# Side-chain chemistry of a nanobody against a Roadblock/LAMTOR2 domain

A protein surface that mixes strands, helices and loops, with hydrophobic side chains beside polar and charged ones, poses a chemical problem: a binder must cover the nonpolar parts without stranding polar groups away from water. The target here is a Roadblock/LAMTOR2 domain-containing protein from unclassified Nitrososphaerota, and the binder is a nanobody. All structures and binding effects described are predicted by computation, not measured in a laboratory.

Target sequence: MTDDKVTISRVQRHLTCPQVTMVIDKQGSIIECQITESIGKIIDLSELTYIAKLVSLRYDVAQFHAILDGLQMTINIFKHVLTLTTFLNDGKLLIVIVPKNVNLFDLINAGEDVIGIEAFPPNRLAEK

Starting nanobody: QVQLQESGGGLVQAGGSLRLSCAASGSTLSNYATGWYRQAPGKEREFVAGINSVGITVYADSVKGRFTISRDNAKNTVYLQMNSLKPEDTAVYYCAVGVNLDSNKFPYEPGDMDYWGQGTQVTVSS

Predicted complex (target, then binder):
């Protein structure tokens, strides 16, 4: 199994919902993409190549403003879907698109597993 | 004239695995959308998995995470790896090719497909 297929399988361990899960290169070309058929009721699947291009452009801008020591992941909330974008090796990006009713922390946990981070460390201020 | 031949079906215990193959002659599968469909007795033919000309894959919700579609361009063959098989996966499995379809659109209805194989029986015992 290629590294990109392994990346997608890691997302699927956390998310059983309908989804689009894709890996794109730094030029916005789709390297690997798996789709659950029913998500086509929510999003226009013919637009996936365009979505990949738009996300790749946004990633370039974020690198110029990495004053906070590196962007790890982004989550976007749209009218009908949530998206996760996270950074992979060699300038590749992971993009996950799920229905809006999906648990936000399940989406975040999928991203954490893929990139090996703890996005929400314990809140020491709230311990009291 | 496109000819499709499925192979790899058989009897398997629940939890087991099978790999189906769809070999084509008369056309190059990498130029077209290829899909796997299945039909159980008394039921309508249903979509299982598909791969388009650019390699994007789509899975029916019921098989996602258990089945994997792939294409070998050198052998002009599309595969369906079926893992964690359940008795409800029992059906005749067909491969099909759509030659006039928009390669950017998924999923495809059975009526959109132009050429069909003869089918291979998959039986999953409990």
């Amino acid at each position: 199994m290629t590294d990109d297929k392994v990346t997608i399988s890691r997302v699927q361990r956390h998310l059983t919902c309908p989804q689009v899960t894709m890996v794109i290169d730094k030029q916005g070309s789709i390297i690997e993409c798996q789709i659950t058929e029913s998500i086509g009721k929510i999003i226009d699947l013919s637009e996936l190549t365009y979505i990949a291009k738009l996300v790749s452009l946004r990633y370039d801008v974020a690198q110029f403003h990495a004053i906070l020591d590196g962007l790890q992941m982004t989550i976007n909330i749209f009218k009908h879907v949530l998206t996760l974008t996270t950074f992979l090796n060699d300038g590749k990006l992971l993009i996950v698109i799920v229905p809006k009713n999906v648990n936000l922390f399940d989406l975040i946990n999928a991203g954490e597993d893929v990139i090996g981070i703890e996005a929400f460390p314990p809140n020491r201020l709230a311990e009291k | 004239q496109v000819q499709l031949q499925e192979s790899g079906g058989g009897l398997v215990q629940a939890g087991g695995s099978l790999r189906l193959s769809c070999a084509a002659s008369g056309s190059t599968l990498s130029n077209y959308a290829t899909g796997w469909y299945r039909q159980a007795p008394g039921k309508e033919r249903e979509f299982v998995a598909g791969i388009n000309s650019v390699g994007i894959t789509v899975y029916a919700d019921s098989v996602k995470g258990r089945f994997t579609i792939s294409r070998d361009n050198a052998k002009n063959t599309v595969y369906l790896q079926m893992n964690s098989l359940k008795p409800e996966d029992t059906a005749v499995y067909y491969c099909a090719v759509g030659v006039n379809l928009d390669s950017n659109k998924f999923p495809y209805e059975p009526g959109d497909m132009d050429y069909w194989g003869q089918g291979t029986q998959v039986t999953v015992s409990s």

Numbering is sequential along each chain, without an antibody scheme, and residues belong to the binder unless assigned to the target. Each trial mutates the best design so far, called the parent, and is compared with it.

In the starting model, CDR2 residues Thr57 and Tyr59 form backbone hydrogen bonds with target Cys33, Ile35 and Glu37, pairing with a target strand. Framework residues Phe47, Asp61 and Lys64 add contacts nearby.

## Trial 1: proline 107 to asparagine

Pro107, in CDR3, rests against target Glu37. With the mutation, predicted affinity is higher, and the variant becomes the parent. Asn107 holds no steady contact, but neighbouring Phe106 now packs against target Ile35 and Leu45. Removing proline's backbone constraint may let the aromatic ring reach this hydrophobic patch.

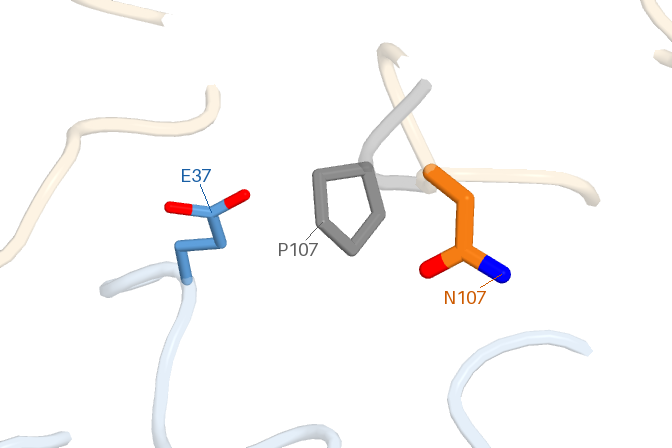
Proline 107 to asparagine near target Glu37, with the old side chain gray, the new one orange and target residues blue. In every panel, a dashed line is a polar contact in that particular model; the text follows the consensus of the predictions, so the two can differ.

## Trial 2: glycine 55 to aspartate, isoleucine 56 to methionine, valine 58 to glycine

In CDR2, Gly55 grazes target Glu32 and Cys33, Ile56 contacts target Ile30, Cys33 and Ile35, and Val58 contacts target Ile35 and Glu37. The modelled interaction gets much weaker, and the parent stays. No reliable binding arrangement emerges. Losing two β-branched residues, which favor strands and here cover target Ile35, could undermine the pairing.

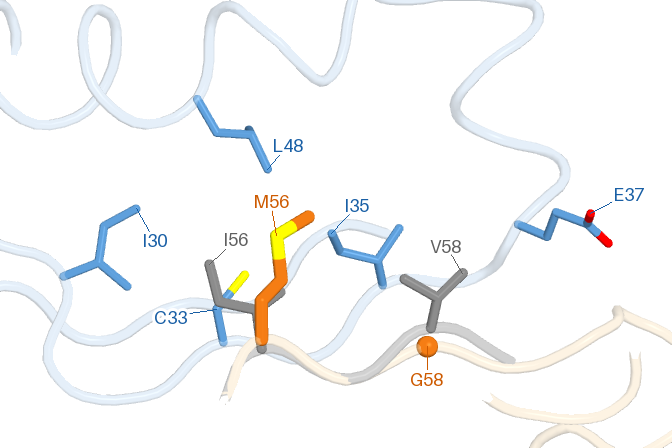
Isoleucine 56 to methionine and valine 58 to glycine, overlaid on the parent's pose near target Ile30, Cys33, Ile35 and Glu37.

## Trial 3: asparagine 100 to aspartate, asparagine 104 to leucine, phenylalanine 106 to leucine

Within CDR3, Asn100 has no stable contact, Asn104 hydrogen-bonds to target Thr49, and Phe106 covers target Ile35, Leu45 and Leu48. Predicted affinity is lower, so the mutations are dropped. Leu104 cannot make the side-chain hydrogen bond, and the smaller Leu106 misses target Leu48. Either loss may contribute.

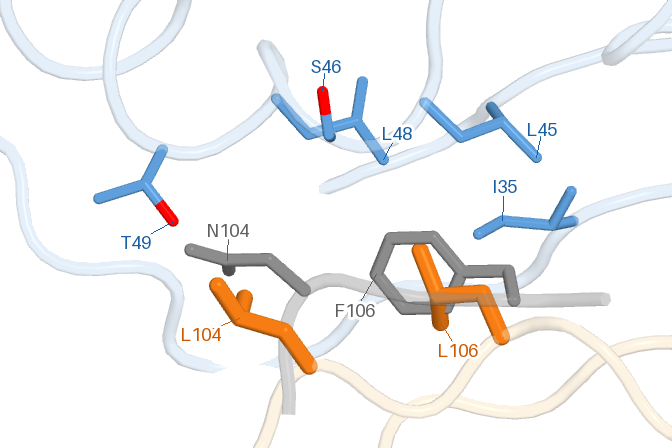
Phenylalanine 106 to leucine and asparagine 104 to leucine, with target Ile35, Leu45, Leu48 and Thr49.

## Trial 4: threonine 57 to isoleucine, valine 58 to methionine, phenylalanine 106 to tyrosine

Thr57 pairs through its backbone with target Cys33 and Ile35, Val58 meets target Ile35 and Glu37, and Phe106 occupies the hydrophobic patch. The modelled interaction gets stronger, and all three mutations carry forward. Ile57 keeps the pairing and adds packing against target Gln34, Met58 retains valine's partners, and Tyr106 contacts target Ile35, Leu45 and Ser46. Better coverage is plausible, although no single mutation can be credited.

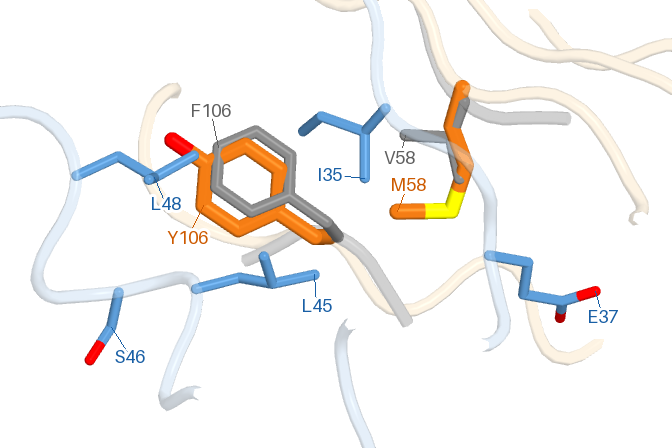
Phenylalanine 106 to tyrosine and valine 58 to methionine, with target Ile35, Glu37, Leu45 and Ser46.

## Trial 5: glycine 55 to aspartate, isoleucine 56 to tryptophan, asparagine 104 to serine

Gly55 brushes target Cys33, Ile56 lies against target Ile30, Cys33 and Ile35, and Asn104 bonds to target Thr49. Predicted affinity falls sharply, leaving the parent in place. The variant cannot be positioned with confidence. Tryptophan may fit poorly at 56, but Asp55, shared with trial 2, is also a suspect.

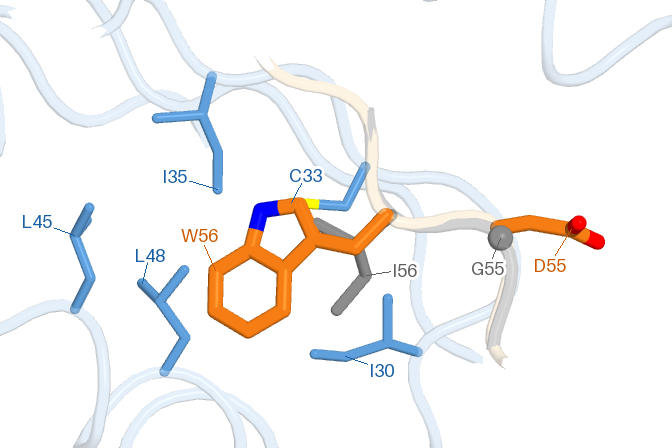
Isoleucine 56 to tryptophan and glycine 55 to aspartate, overlaid on the parent's pose near target Ile30, Cys33 and Ile35.

## Trial 6: alanine 33 to aspartate

The binder's Ala33, in CDR1, makes no lasting contact with the target. The modelled interaction becomes far weaker, and the mutation is set aside. Asp33 also lacks a steady partner, so contacts do not explain the result.

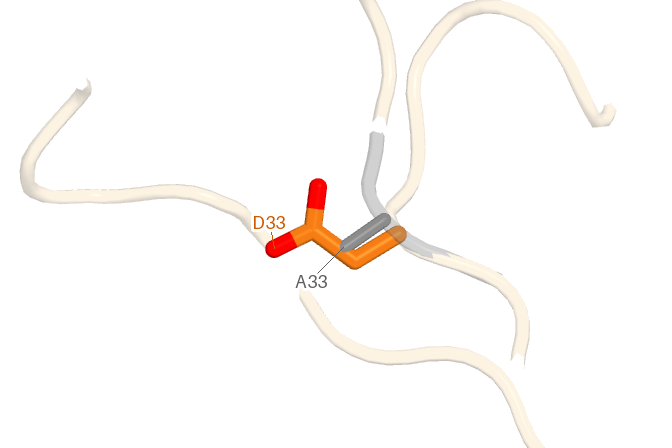
Alanine 33 to aspartate, with no target residue close enough to draw.

## Trial 7: glycine 55 to phenylalanine, isoleucine 57 to tyrosine, tyrosine 59 to threonine, asparagine 104 to histidine

Gly55 skims target Cys33, Ile57 and Tyr59 pair with the target strand, and Asn104 bonds to target Thr49. Predicted affinity is much lower, and the parent is retained. The pairing survives, Phe55 adds a backbone bond to target Cys33, and Tyr57 bonds to target Lys5, but His104 loses the bond to target Thr49. That loss, or awkwardly placed rings in CDR2, may outweigh the gains.

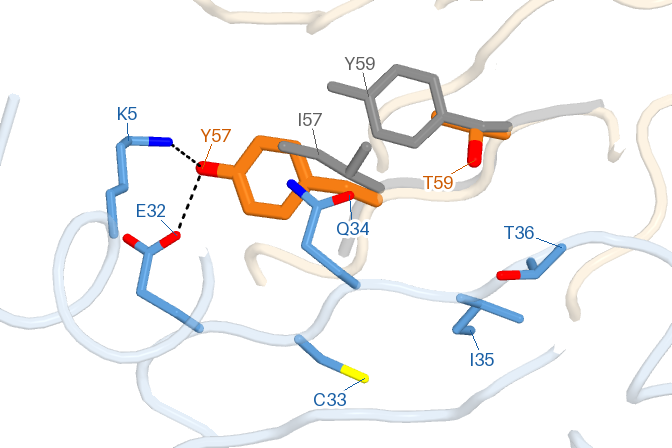
Isoleucine 57 to tyrosine and tyrosine 59 to threonine, with target Lys5, Glu32, Cys33, Gln34 and Ile35.

## Trial 8: alanine 33 to aspartate, valine 54 to aspartate, tyrosine 59 to leucine, leucine 101 to glutamate

Of these residues, only Tyr59 engages the target steadily, through backbone bonds to Ile35 and Glu37. Predicted affinity is higher, making this variant the parent. Leu59 keeps those bonds and packs against target Gln34, which may help, while the three new acids find no steady partners. Asp33, costly alone in trial 6, is tolerated in this combination for reasons the contacts do not reveal.

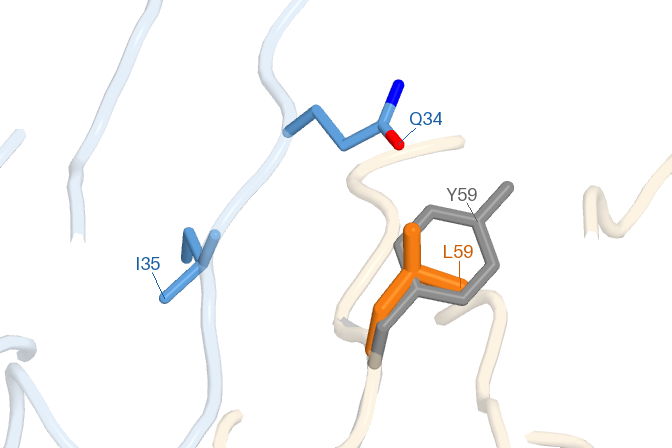
Tyrosine 59 to leucine, with target Gln34 and Ile35.

## Trial 9: asparagine 100 to aspartate

Asn100 has no regular partner on the target. The modelled interaction is essentially unchanged, and the parent stands. Asp100 is equally unengaged, which suggests that the other two mutations account for the decline in trial 3.

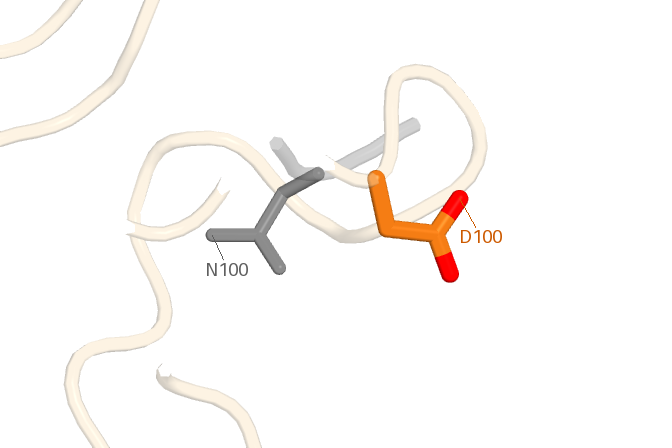
Asparagine 100 to aspartate, with the parent overlaid on the new pose and no target residue close enough to draw.

## Trial 10: leucine 59 to tyrosine, lysine 105 to glycine, tyrosine 106 to leucine, aspartate 112 to glutamate

Leu59 packs against target Gln34, Lys105 grazes target Thr49, Tyr106 spans target Ile35, Leu45, Ser46 and Leu48, and Asp112 has no steady contact. The modelled interaction weakens greatly, and nothing carries forward. Tyr59 misses target Gln34, Leu106 keeps only target Ile35 and Leu45, and Lys64 loses a hydrogen bond to the backbone of target Leu15. These losses probably add up, and Gly105 may loosen CDR3.

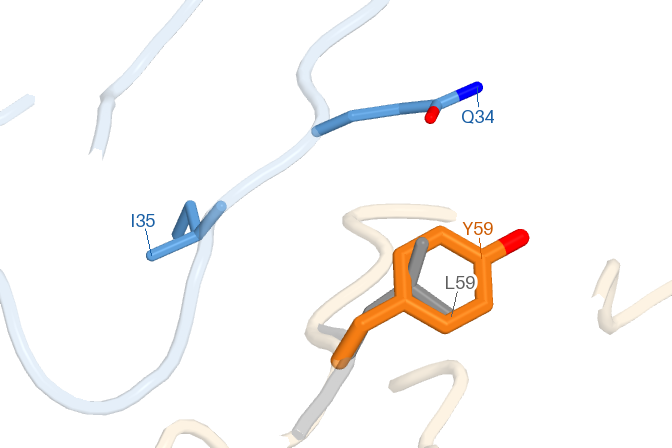
Leucine 59 to tyrosine, with target Gln34 and Ile35.

## Trial 11: tyrosine 106 to serine

Tyr106 bridges Ile35 on the target strand and Leu45, Ser46 and Leu48 on a target helix. Predicted affinity is far lower, so tyrosine stays. Ser106 only brushes target Leu45. A hydroxyl without the ring apparently leaves the hydrophobic patch uncovered.

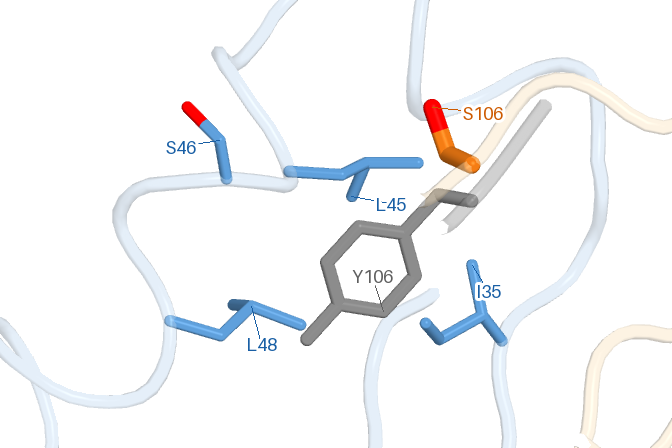
Tyrosine 106 to serine, with target Ile35, Leu45, Ser46 and Leu48.

## Trial 12: isoleucine 57 to tryptophan

Ile57 pairs with target Cys33 and Ile35 and leans on target Gln34. The modelled interaction gets much weaker, and isoleucine is kept. Trp57 preserves these contacts and adds hydrogen bonds to target Glu32 and Cys33, while Lys64 reaches target Thr16. However, Tyr106 loses target Leu48, and Asp61 no longer packs against target Ser38. The bulky ring may shift the whole binder, trading distant packing for local bonds.

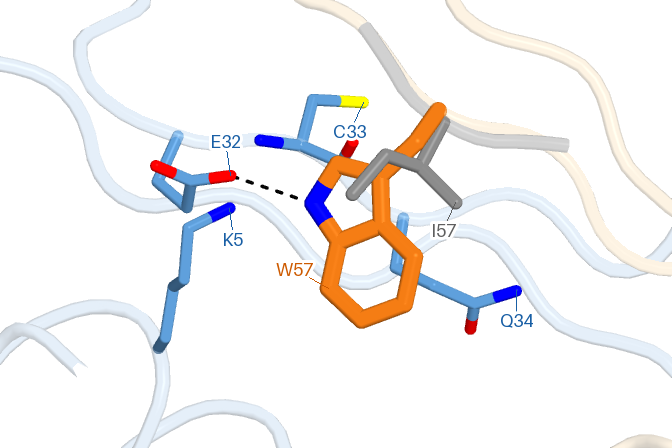
Isoleucine 57 to tryptophan, with target Lys5, Glu32, Cys33 and Gln34.

## Trial 13: isoleucine 56 to serine, isoleucine 57 to glutamate, leucine 59 to valine

Ile56 covers target Cys33 and Ile35, while Ile57 and Leu59 both meet target Gln34. Predicted affinity drops steeply, and the parent remains. The model finds no dependable arrangement. Likely contributors are the loss of nonpolar surface and a new negative charge near target Glu32.

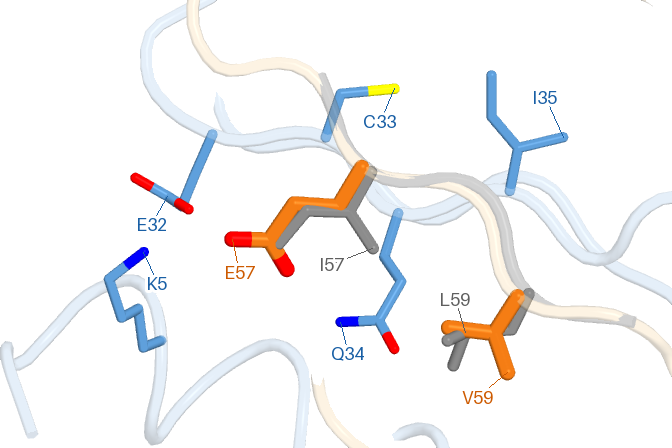
Leucine 59 to valine and isoleucine 57 to glutamate, overlaid on the parent's pose near target Glu32, Cys33, Gln34 and Ile35.

## Trial 14: tyrosine 106 to aspartate

The Tyr106 side chain sits on target Ile35, Leu45, Ser46 and Leu48. With aspartate, the modelled interaction is far weaker, and the variant is discarded. Its placement becomes uncertain. Beyond removing the ring, the mutation would put a carboxylate against nonpolar residues, probably at a high cost in lost hydration.

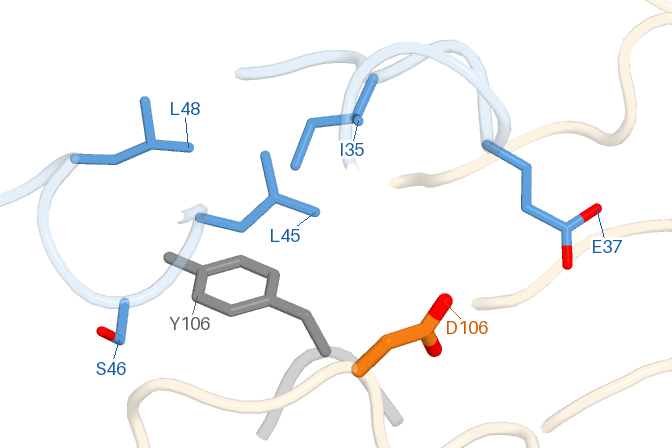
Tyrosine 106 to aspartate, overlaid on the parent's pose near target Ile35, Glu37, Leu45 and Leu48.

## Trial 15: serine 53 to proline, isoleucine 57 to threonine, methionine 58 to valine, leucine 59 to tyrosine

Ser53 has no steady contact, Ile57 and Leu59 flank target Gln34, and Met58 meets target Ile35 and Glu37. Predicted affinity is lower, and the parent continues. The backbone pairing holds, but Thr57 misses target Gln34, Tyr106 leaves target Ser46, and Asp61 stops packing against target Ser38. The reduced packing seems to outweigh any relief as Asp61 moves away from the like charge of target Glu37.

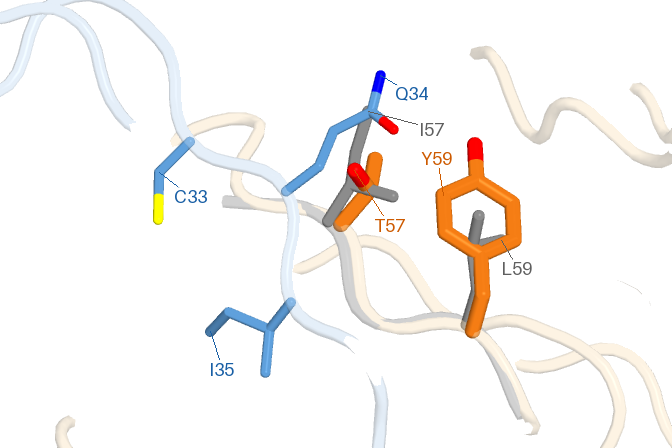
Leucine 59 to tyrosine and isoleucine 57 to threonine, with target Cys33, Gln34 and Ile35.

## Trial 16: leucine 59 to isoleucine

Leu59 contacts target Gln34 and bonds through its backbone to target Ile35 and Glu37. Predicted affinity is about the same, and leucine is retained. Ile59 reproduces these contacts, suggesting that either branching pattern fits.

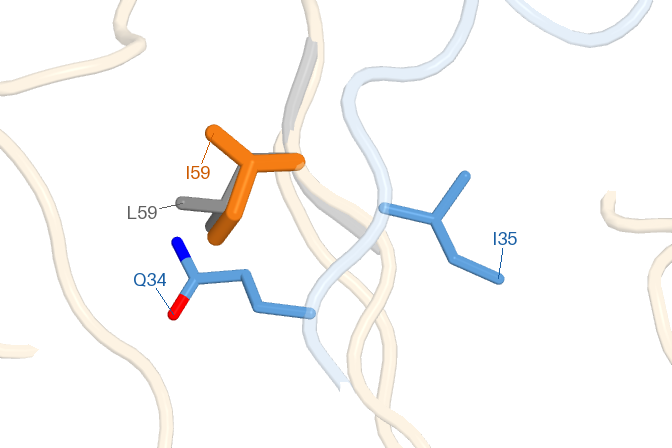
Leucine 59 to isoleucine, with target Gln34 and Ile35.

## Trial 17: isoleucine 56 to methionine, isoleucine 57 to phenylalanine, methionine 58 to tryptophan, lysine 105 to methionine

Ile56, Ile57 and Met58 line target Cys33, Gln34, Ile35 and Glu37, while Lys105 lightly contacts target Thr49. The modelled interaction gets far weaker, and the parent is kept. No convincing complex forms. All the replacements are hydrophobic, so shape may be the problem, with two large rings crowding the paired strands.

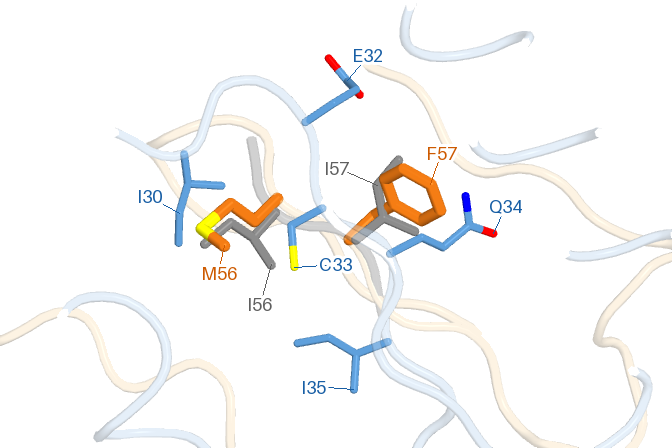
Isoleucine 56 to methionine and isoleucine 57 to phenylalanine, overlaid on the parent's pose near target Ile30, Cys33, Gln34 and Ile35.

## Trial 18: methionine 58 to valine, leucine 59 to tyrosine, tyrosine 106 to leucine, glycine 111 to serine

Met58 meets target Ile35 and Glu37, Leu59 meets target Gln34, Tyr106 covers the hydrophobic patch, and Gly111 has no steady partner. Predicted affinity is lower, and the mutations are not adopted. Val58 keeps methionine's partners, but Tyr59 misses target Gln34 and Leu106 retains only target Leu45. Asn104 gains packing and a hydrogen bond at target Ser46, apparently too little to compensate.

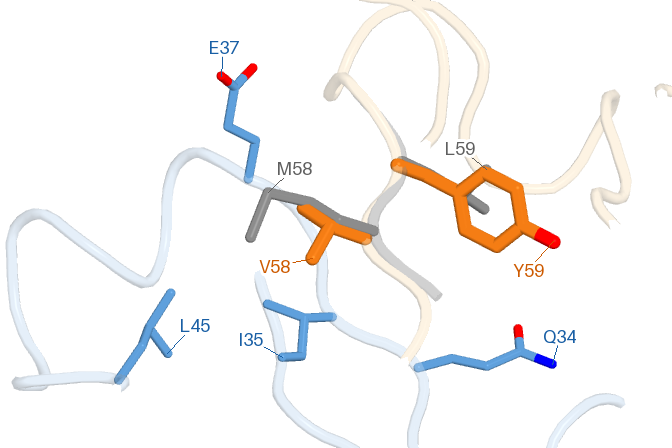
Leucine 59 to tyrosine and methionine 58 to valine, with target Gln34, Ile35, Glu37 and Leu45.

## The resulting design

The best design overall comes from trial 8 and includes the mutations of trials 1 and 4. Its interface is modelled with confidence, and its predicted affinity is far higher than that of the starting nanobody.

Final nanobody: QVQLQESGGGLVQAGGSLRLSCAASGSTLSNYDTGWYRQAPGKEREFVAGINSDGIIMLADSVKGRFTISRDNAKNTVYLQMNSLKPEDTAVYYCAVGVNEDSNKYNYEPGDMDYWGQGTQVTVSS

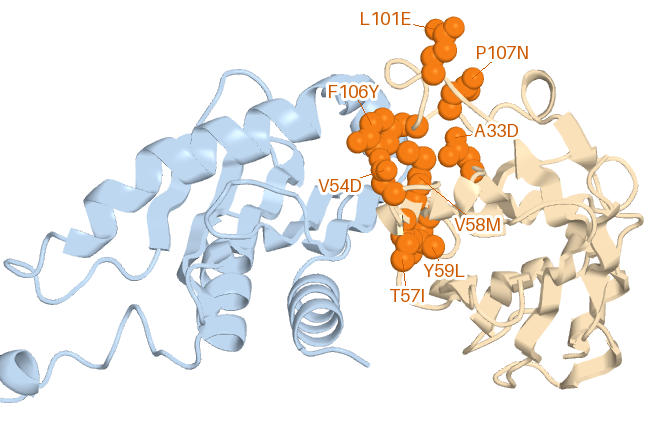
The whole final complex, with the target pale blue, the binder pale orange and side chains that differ from the start as orange spheres.

## What the target wants from a binder

The predictions favor a CDR2 strand that pairs with target Cys33, Ile35 and Glu37 and carries moderately sized nonpolar side chains: isoleucine at 56 and 57, methionine at 58, and leucine or isoleucine at 59. Positions 56 and 58 cover target Ile35, while 57 and 59 pack against target Gln34. Every variant replacing Ile56 loses its defined pose, although that position never changes alone.

In CDR3, the predictions favor an aromatic ring at 106 over target Ile35, Leu45 and Leu48, with asparagine rather than proline at 107. The framework completes the interface, with Phe47 against target Glu37, Asp61 at target Thr36 and Ser38, and Lys64 at target Leu15, Gln19 and Thr36.

The models argue against small polar or acidic residues at 106 and tryptophan at 57, and less directly against leucine at 106 and other added bulk at positions 55 to 58. Extra hydrogen bonds do not appear to repay lost packing.